# Mutating a nanobody against a Xanthomonas AbiEii/AbiGii family protein

The target is a nucleotidyl transferase of the AbiEii/AbiGii toxin family, from Xanthomonas.

Target sequence: IDYSYLESIPQIEEVSLGADGVLRVYALPTLVAEKIRSLLQQPLRNRHRRQDILDLQHLLINRLELYNASCQKTVVEDIIIKCHDRGVPVDQGSFDQPEIHDRALADYATMADEIEGELPDFEKAFAMVRDYFRGLPWS

Starting nanobody, numbered sequentially along the chain: QVQLQESGGGLVQPGGSLRLSCAASGFTSSIKSMRWYRQAPGEEREFVAFIYISDGETNYADSVKGRFTISRDNGKNTLYLQMNSLKPEDTAVYFCVAVLRGNRVSWGQGTQVTVSS

The two are predicted to dock like this:
């Protein structure tokens, strides 16, 4: 099953806008898992997912709930499911593979022209994502 | 285990400055990043500032950019928040937070900052 991260799935949350209606967004763990799966699939799809590192680094800085134990359990379970559905091997060491790093690095610097503010250093952002991934409750 | 102790809170007039400190003790080599959060009465806790320990990369909430500066003293395991141009809406309990190896989190007990004429 191929899910895009902004489409309806079981982890969609509803946000009330008061009298004007309800906004549906992906749950935070689902969004994180989809971006991680996309990065891990880069070699199989011959893709460069430079934006996903930036997005993940932003979320890890700004959304401390990603470090709650229950959230981490949901994130790792979602990663495993999403990767399995796409034939992507995954384990705790998956972000140590050089090709994951190298593909995400490709053309990363050109994003400086596409964002407001400063583009974070790639190696620092990648390390933050990798450290979070390694620290998830694998097994 | 890491223990965090905030200090430096107090009463200050609008436009004034305060410097908060957070002393870290225990297994401080396990700290990957540190943050300041704040909570006003009846409100949820709000992100204020972030620092990544290995390289000093920082980030700030829009409401404090240009007024607050997060920094650390490498020799003393102390995190700081320099708060300038304080406004009544900055009134809150300020918490020091550490994210540790293995994605664990440690919180301080908080220090009160009150901005009032």
């Amino acid at each position: 099953i191929d899910y895009s991260y902004l489409e309806s799935i079981p982890q969609i949350e509803e946000v009330s806008l008061g009298a004007d209606g309800v906004l549906r967004v992906y749950a935070l763990p689902t969004l994180v898992a989809e971006k991680i799966r996309s990065l891990l699939q880069q070699p199989l799809r011959n893709r460069h997912r430079r934006q996903d590192i930036l997005d993940l680094q932003h979320l890890l800085i700004n959304r401390l709930e990603l470090y709650n134990a229950s959230c981490q359990k949901t994130v790792v379970e979602d990663i495993i499911i999403k990767c399995h559905d796409r034939g992507v091997p995954v384990d705790q060491g998956s972000f140590d593979q050089p090709e994951i790093h190298d593909r995400a690095l490709a053309d990363y610097a050109t994003m400086a022209d596409e964002i407001e503010g400063e583009l974070p250093d790639f190696e620092k952002a990648f390390a933050m994502v990798r450290d979070y991934f390694r620290g998830l409750p694998w097994s | 285990q890491v223990q965090l102790q905030e200090s430096g809170g107090g009463l200050v007039q609008p436009g004034g400055s305060l410097r908060l400190s957070c002393a870290a003790s225990g297994f401080t080599s396990s700290i990957k990043s540190m943050r300041w959060y704040r909570q006003a009465p009846g409100e949820e806790r709000e992100f204020v500032a972030f620092i990544y320990i290995s390289d000093g990369e920082t980030n700030y909430a829009d409401s404090v950019k240009g007024r607050f500066t997060i920094s650390r003293d490498n020799g003393k395991n102390t995190l700081y928040l320099q708060m300038n141009s304080l406004k009544p809406e900055d009134t809150a309990v300020y918490f020091c937070v550490a994210v540790l190896r293995g994605n664990r989190v440690s919180w301080g007990q908080g220090t009160q900052v009150t901005v009032s004429s």

Every structure here is computed, and calculation rather than experiment decides whether a mutation strengthens, weakens or maintains binding.

## CDR3 and its partner loops

The first step puts valine in place of the binder's Asn59 and tryptophan in place of Asn103. Asn59, in CDR2, rests on target Ile61. Asn103, in CDR3, sits among target Tyr67, Gln72, Tyr132 and Gly135, hydrogen bonding to Gln72 and the Tyr132 backbone. Predicted binding is greatly reduced, and the starting design remains the parent, the design on which the next mutations are made. No reliable complex emerges; tryptophan may be too large for the asparagine's niche.

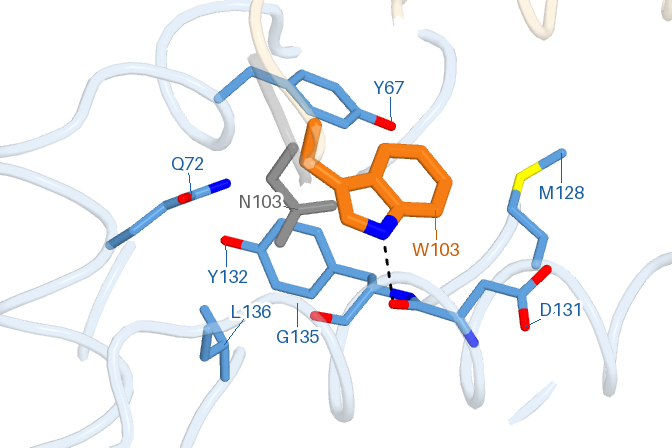
Tryptophan in place of Asn103 near target Tyr67, Gln72 and Tyr132, with the old side chain gray, the new one orange and target residues blue. Only one of the repeated predictions is pictured each time, with dashes for its possible hydrogen bonds; the text follows the consensus of the predictions, so the two can differ.

Next come leucine in place of Tyr52, a CDR2 residue touching target Met128 and hydrogen bonding to Asp131, and aspartate in place of Asn103. The calculation strongly disfavors the pair and cannot place the binder with confidence. Aspartate has asparagine's shape but cannot donate a side-chain hydrogen bond to a backbone carbonyl, which may matter alongside the loss of the tyrosine.

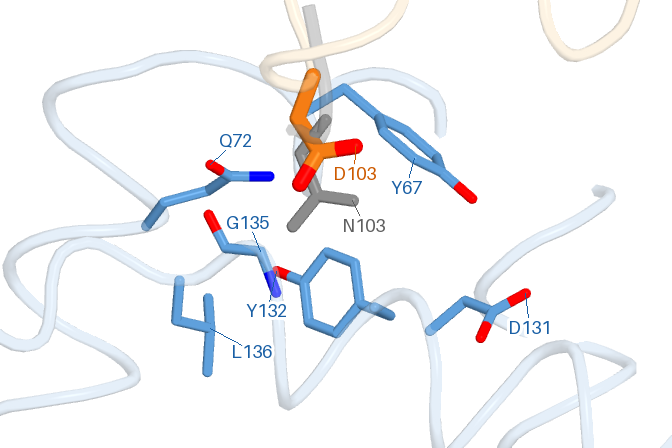
Aspartate in place of Asn103, with target Gln72, Asp131 and Tyr132.

Glycine in place of Arg35 is paired with aspartate in place of Gly102. Arg35, in CDR1, hydrogen bonds to the backbone of target Leu60 and Ile61 and leans on Leu64, while Gly102 grazes target Gln72 and Gly135. This variant badly underperforms in silico. Its binding arrangement is uncertain, though removing a long side chain plausibly leaves a gap.

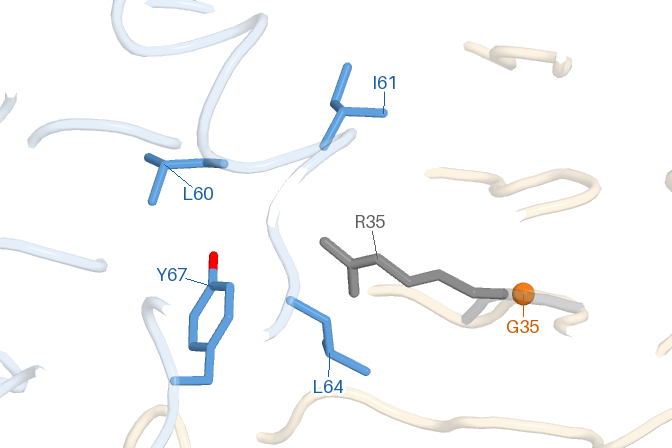
Glycine in place of Arg35, overlaid on the parent's pose, with target Leu60, Ile61 and Leu64.

## CDR2 and the surrounding contacts

Two CDR2 mutations follow: aspartate in place of Ser54, which has no stable contact, and tryptophan in place of Glu57, which only brushes target Pro120 and Lys124. Predicted binding is improved, and both pass into the new parent. Trp57 spreads across target Gln57, Ile61, Pro120, Lys124 and Met128, whereas Asp54 finds no steady partner. Burial of this partly nonpolar surface is the likely benefit, although the mutations are not tested separately.

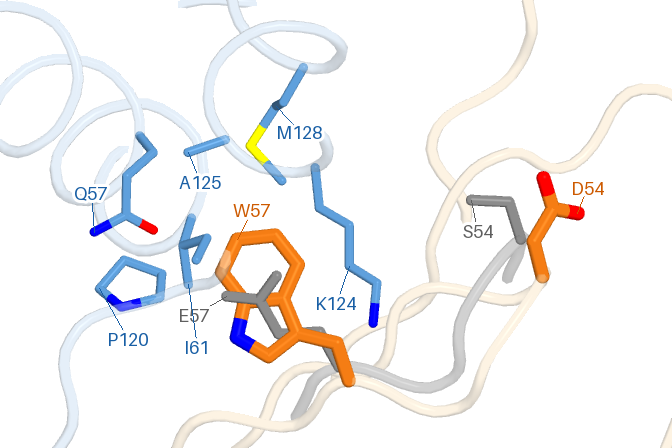
Tryptophan in place of Glu57 and aspartate in place of Ser54, with target Gln57, Ile61, Pro120, Lys124 and Met128.

The next step tries tyrosine in place of Lys32, whose side chain reaches from CDR1 to form a salt bridge with target Asp131, and methionine in place of Gly102, at the edge of target Gly135. The variant underperforms the parent in silico. Tyr32 makes no lasting contact and Met102 only skims the surface, so a charge pair seems to be surrendered for little return.

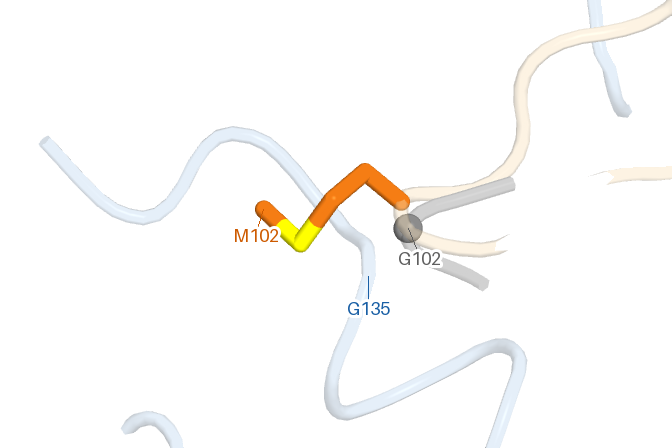
Methionine in place of Gly102, beside target Gly135.

Lysine in place of Arg35, the backbone-binding CDR1 residue, comes with phenylalanine in place of Val99, which lies against target Tyr67. Predicted binding falls sharply. Lys35 keeps the backbone hydrogen bonds and Phe99 reaches target Leu64 as well as Tyr67, but the binder's framework residues Tyr37 and Phe47 lose hold of target Asn62. The larger ring may disturb the neighboring fit.

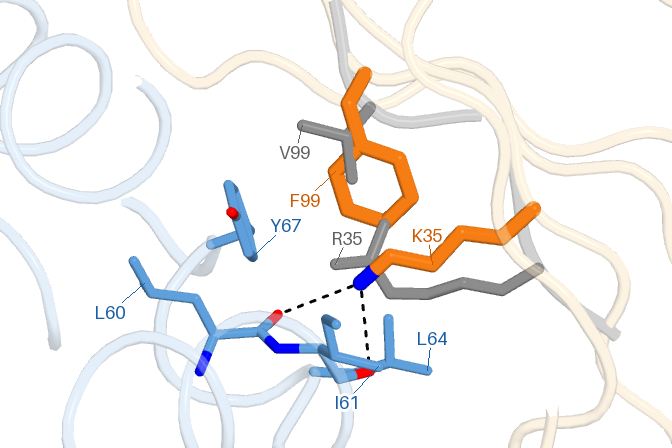
Lysine in place of Arg35 and phenylalanine in place of Val99, with target Leu60, Ile61, Leu64 and Tyr67.

Back in CDR2, phenylalanine goes in place of Tyr52, now only loosely touching target Met128 and Asp131, and glutamine in place of Asn59, which rests on target Ile61. The calculation favors the pair, making this the parent. The binder shifts, with Phe52 settling against target Lys124 and Met128 and Gln59 lightly touching target Gln57 and Ile61. A ring without a hydroxyl may better suit the methionine and the lysine's hydrocarbon stem.

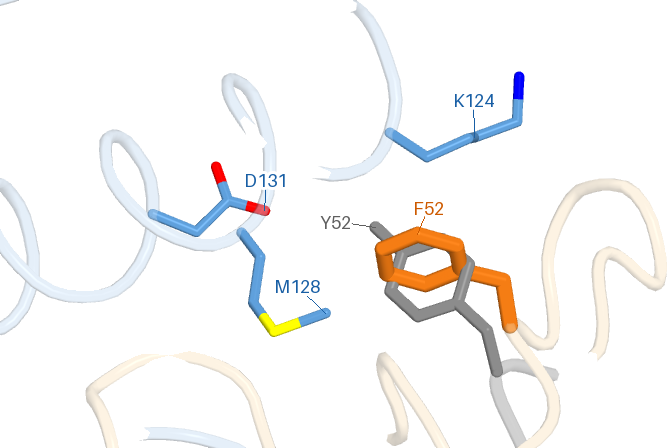
Phenylalanine in place of Tyr52, with target Lys124, Met128 and Asp131.

Arginine in place of Lys32, the partner of target Asp131, is combined with asparagine in place of Gln59, which grazes target Gln57 and Ile61. The result is strongly disfavored by the calculation. The salt bridge survives, but the binder moves and its Trp57 leaves target Lys124. Other contacts are gained, so the size of the drop is not well explained.

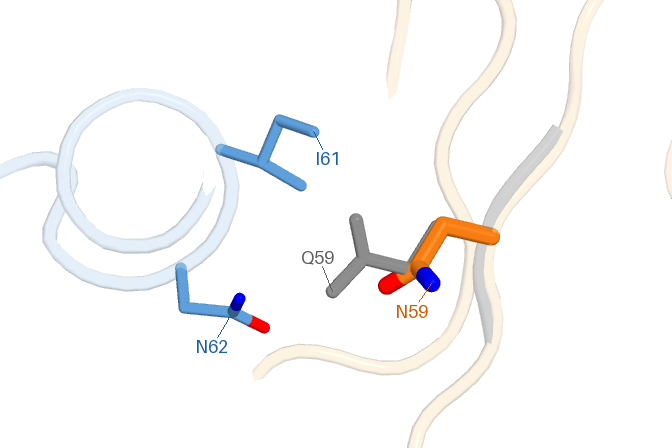
Asparagine in place of Gln59, with the parent overlaid on the new pose near target Ile61 and Asn62.

Leucine in place of Phe52 changes the side chain lying on target Lys124 and Met128, while asparagine in place of Gly102 adds one near target Gly135. Predicted binding is reduced. Neither new residue makes more than a glancing contact, and the salt bridges to target Asp131 and Lys124 disappear. Leucine probably covers this patch less well than a flat ring.

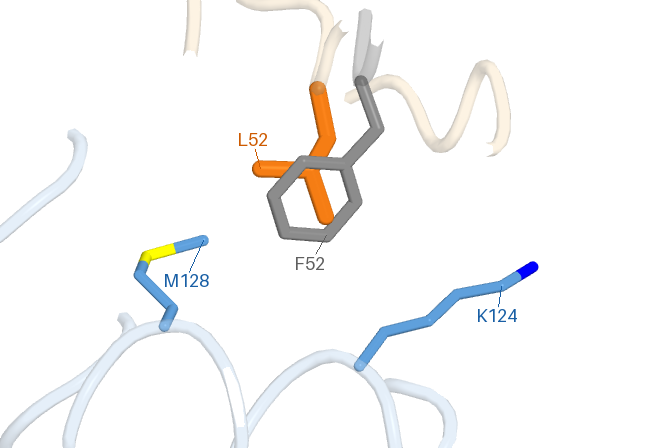
Leucine in place of Phe52, with target Lys124 and Met128.

## Position 55 and the surfaces around target Lys124 and Leu64

This step puts glutamate in place of Asp55, which forms a salt bridge with target Lys124, and alanine in place of Val97, a CDR3 contact for target Leu64. Predicted binding is essentially unchanged, and the parent is kept. Glu55 loses the bridge and Ala97 hardly reaches Leu64. Either those contacts contribute little, or new ones, such as binder Phe47 against target Asn62, compensate.

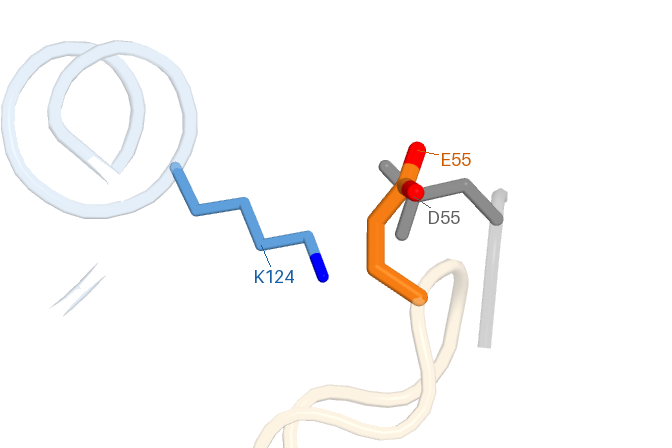
Glutamate in place of Asp55, near target Lys124.

Glutamate in place of Asp55 is tried again, now with isoleucine in place of Asn103, the hydrogen-bonding partner of target Gln72 and Tyr132. The variant falls far behind the parent in silico. Ile103 occupies the niche and keeps its backbone bond to Gln72, but the side-chain hydrogen bonds vanish and the binder shifts. Since Glu55 is tolerated in the previous step, losing the asparagine is the likelier cause.

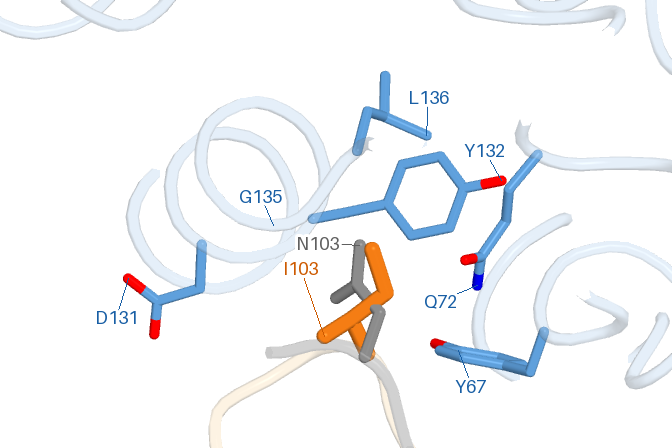
Isoleucine in place of Asn103, with target Gln72, Tyr132, Gly135 and Leu136.

Leucine in place of Arg35, which in this parent holds only the backbone of target Leu60, accompanies arginine in place of Asp55, the partner of target Lys124. The variant outperforms the parent in silico and replaces it. Leu35 nestles against target Ile61 and Leu64, while Arg55 has no steady contact. The binder resettles, and its Tyr37 gains hydrogen bonds to the backbone of target Asn62 and Leu64. A compact hydrophobic residue at position 35 may match this aliphatic patch and let the framework seat better.

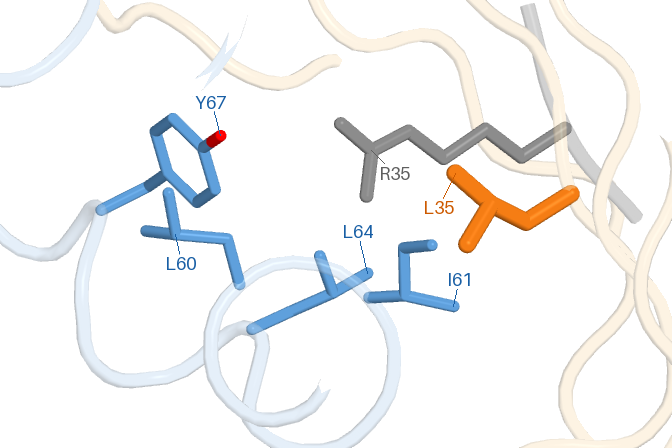
Leucine in place of Arg35, with target Leu60, Ile61, Leu64 and Tyr67.

## Position 57 and the target helices

Phenylalanine in place of Leu35, which touches target Ile61 and Leu64, is joined by tyrosine in place of Trp57, which now spans target Gln57, Ile61, Pro120, Lys124, Ala125 and Met128. The calculation heavily disfavors them. Phe35 keeps the same partners. Tyr57 hydrogen bonds to target Gln57 but gives up Ile61, Ala125 and Met128, suggesting that the smaller ring cannot cover both helices as fully.

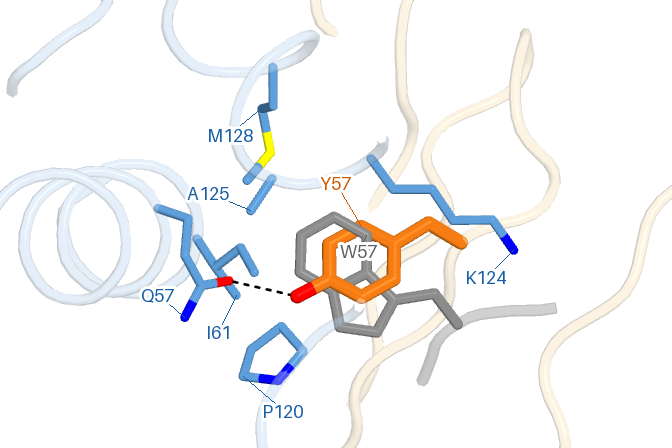
Tyrosine in place of Trp57, with target Gln57, Ile61, Pro120, Lys124 and Met128.

The same positions then receive their starting residues, arginine in place of Leu35 and glutamate in place of Trp57. Predicted binding declines. Arg35 regains its bonds to the target backbone, but binder Tyr37 loses those to target Ile61 and Asn62, and Glu57 scarcely meets the surface. Both the uncovered patch and the loosened framework may contribute.

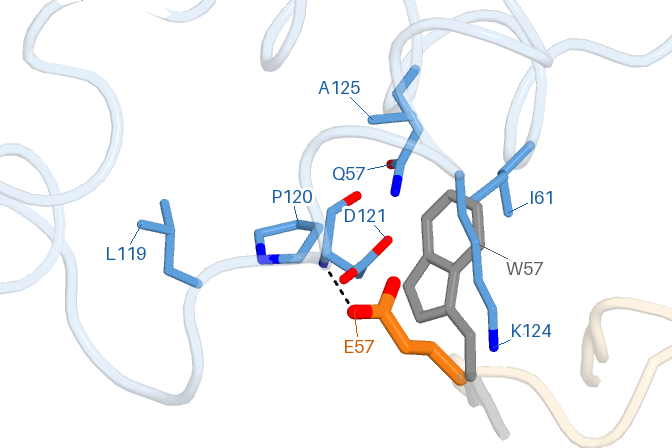
Glutamate in place of Trp57, with target Pro120, Asp121 and Lys124.

Glutamate in place of Trp57 is next paired with asparagine in place of Gln59, which in this parent hydrogen bonds to target Gln57 and touches Ile61. Computed binding is much weaker. Glu57 forms a salt bridge with target Lys124 but lies near the like charge of Asp121, and the shorter Asn59 loses the hydrogen bond. An ion pair here appears a poor substitute for broad packing.

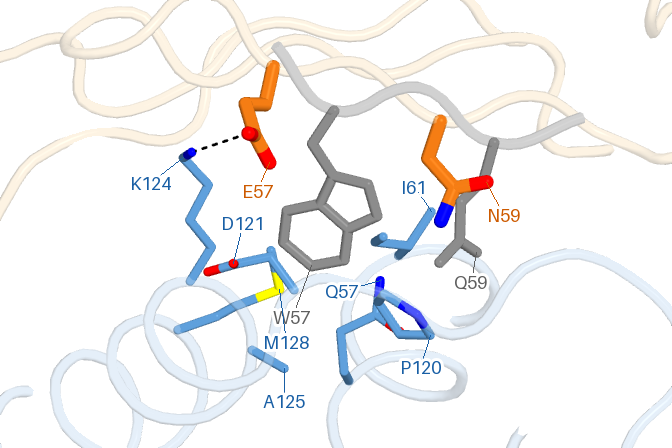
Glutamate in place of Trp57 and asparagine in place of Gln59, with target Gln57, Ile61, Asp121 and Lys124.

## CDR2 and CDR3 around target Met128 and Tyr67

Tryptophan in place of Phe50 enlarges a CDR2 residue lying on target Ile61 and Met128, and isoleucine in place of Val105 enlarges a CDR3 residue on target Tyr67. This design underperforms by a wide margin in silico. Both positions keep their partners, but the binder shifts, separating its Lys32 from target Asp131 and its Leu35 from target Ile61. The added bulk probably displaces these neighbors.

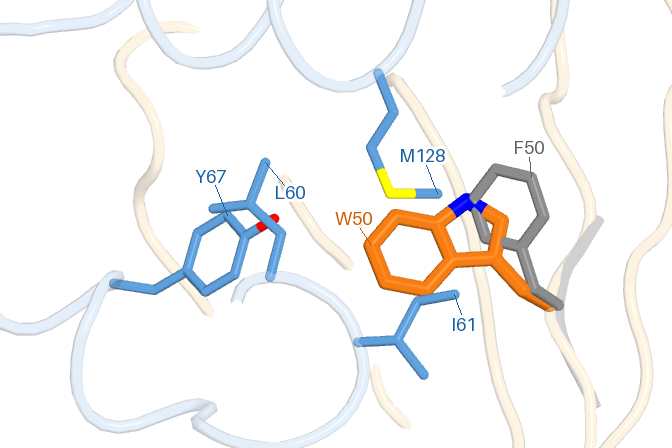
Tryptophan in place of Phe50, with the parent overlaid on the new pose near target Ile61 and Met128.

Isoleucine in place of Val105 returns with glutamate in place of Asp54, which by now forms a salt bridge with target Lys124. Predicted binding is reduced. Ile105 touches target Leu64 as well as Tyr67, but Glu54 has no stable partner, so the lost bridge may be responsible. The milder drop also hints that Trp50 accounts for part of the previous one.

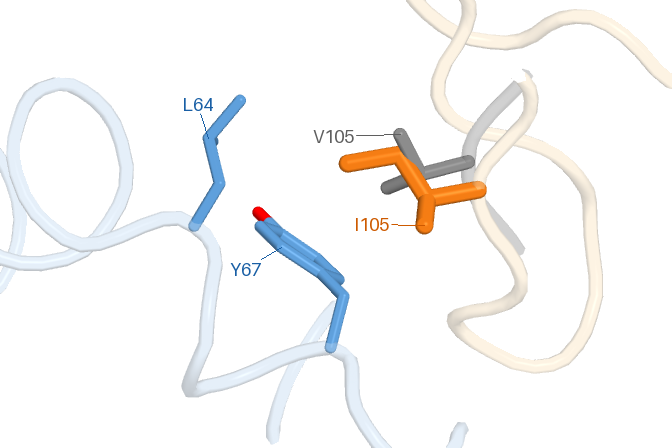
Isoleucine in place of Val105, with target Leu64 and Tyr67.

Leucine in place of Trp57 and glycine in place of Asn103 alter both the ring that spans the target helices and the amide that bonds to target Gln72 and Tyr132. The calculation strongly disfavors the combination. No dependable binding arrangement is found, as might be expected when two anchors are removed together.

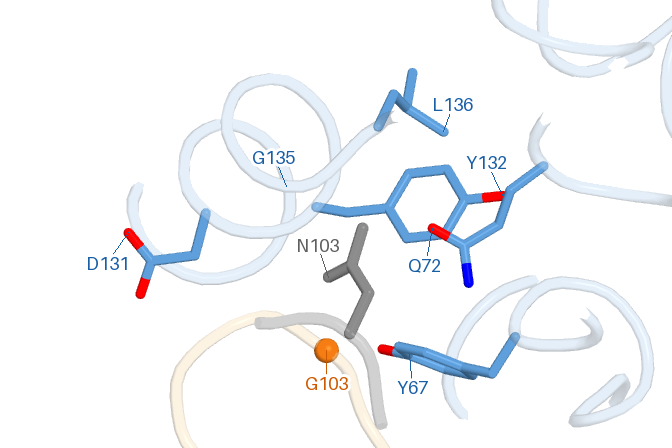
Glycine in place of Asn103, overlaid on the parent's pose, with target Tyr67, Gln72 and Tyr132.

## The whole interface

The best design overall is the parent carrying Leu35, Phe52, Asp54, Arg55, Trp57 and Gln59. Its complex is modelled with confidence, and its predicted binding is far better than that of the starting nanobody.

Final sequence: QVQLQESGGGLVQPGGSLRLSCAASGFTSSIKSMLWYRQAPGEEREFVAFIFIDRGWTQYADSVKGRFTISRDNGKNTLYLQMNSLKPEDTAVYFCVAVLRGNRVSWGQGTQVTVSS

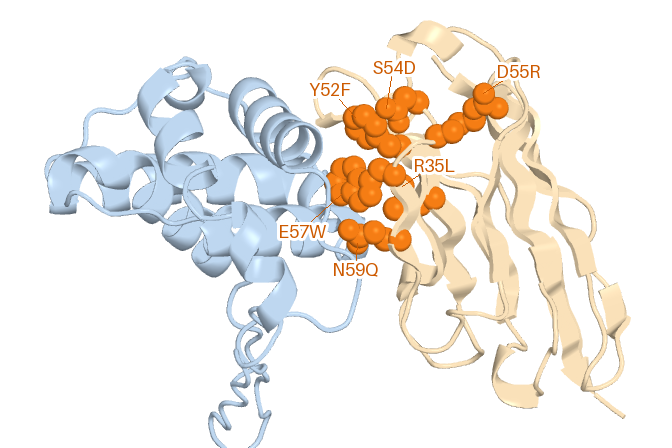
The final complex, with the target pale blue, the binder pale orange and side chains that differ from the start as orange spheres.

The predictions favor a binder that covers the target's nonpolar surface at Ile61, Leu64, Tyr67 and Met128. In the binder, that means a broad tryptophan at 57, phenylalanines at 50 and 52, a compact leucine at 35 and small valines at 99 and 105, supported by framework Phe47 and Trp107.

They also favor well-placed polar groups. Binder Asn103 bonds to target Gln72 and Tyr132, and every variant lacking it fares far worse in silico. Binder Tyr37 holds the target backbone from Ile61 to Leu64, Gln59 reaches target Gln57, and Lys32 and Asp54 pair with target Asp131 and Lys124 respectively. Position 55 accepts either charge.

Because mutations come in pairs, these individual preferences remain inferences. The calculations argue against shrinking the rings at 52 and 57, shortening Gln59, adding bulk at 50 or 99, or replacing Asn103, and they show no benefit from a side chain at 102.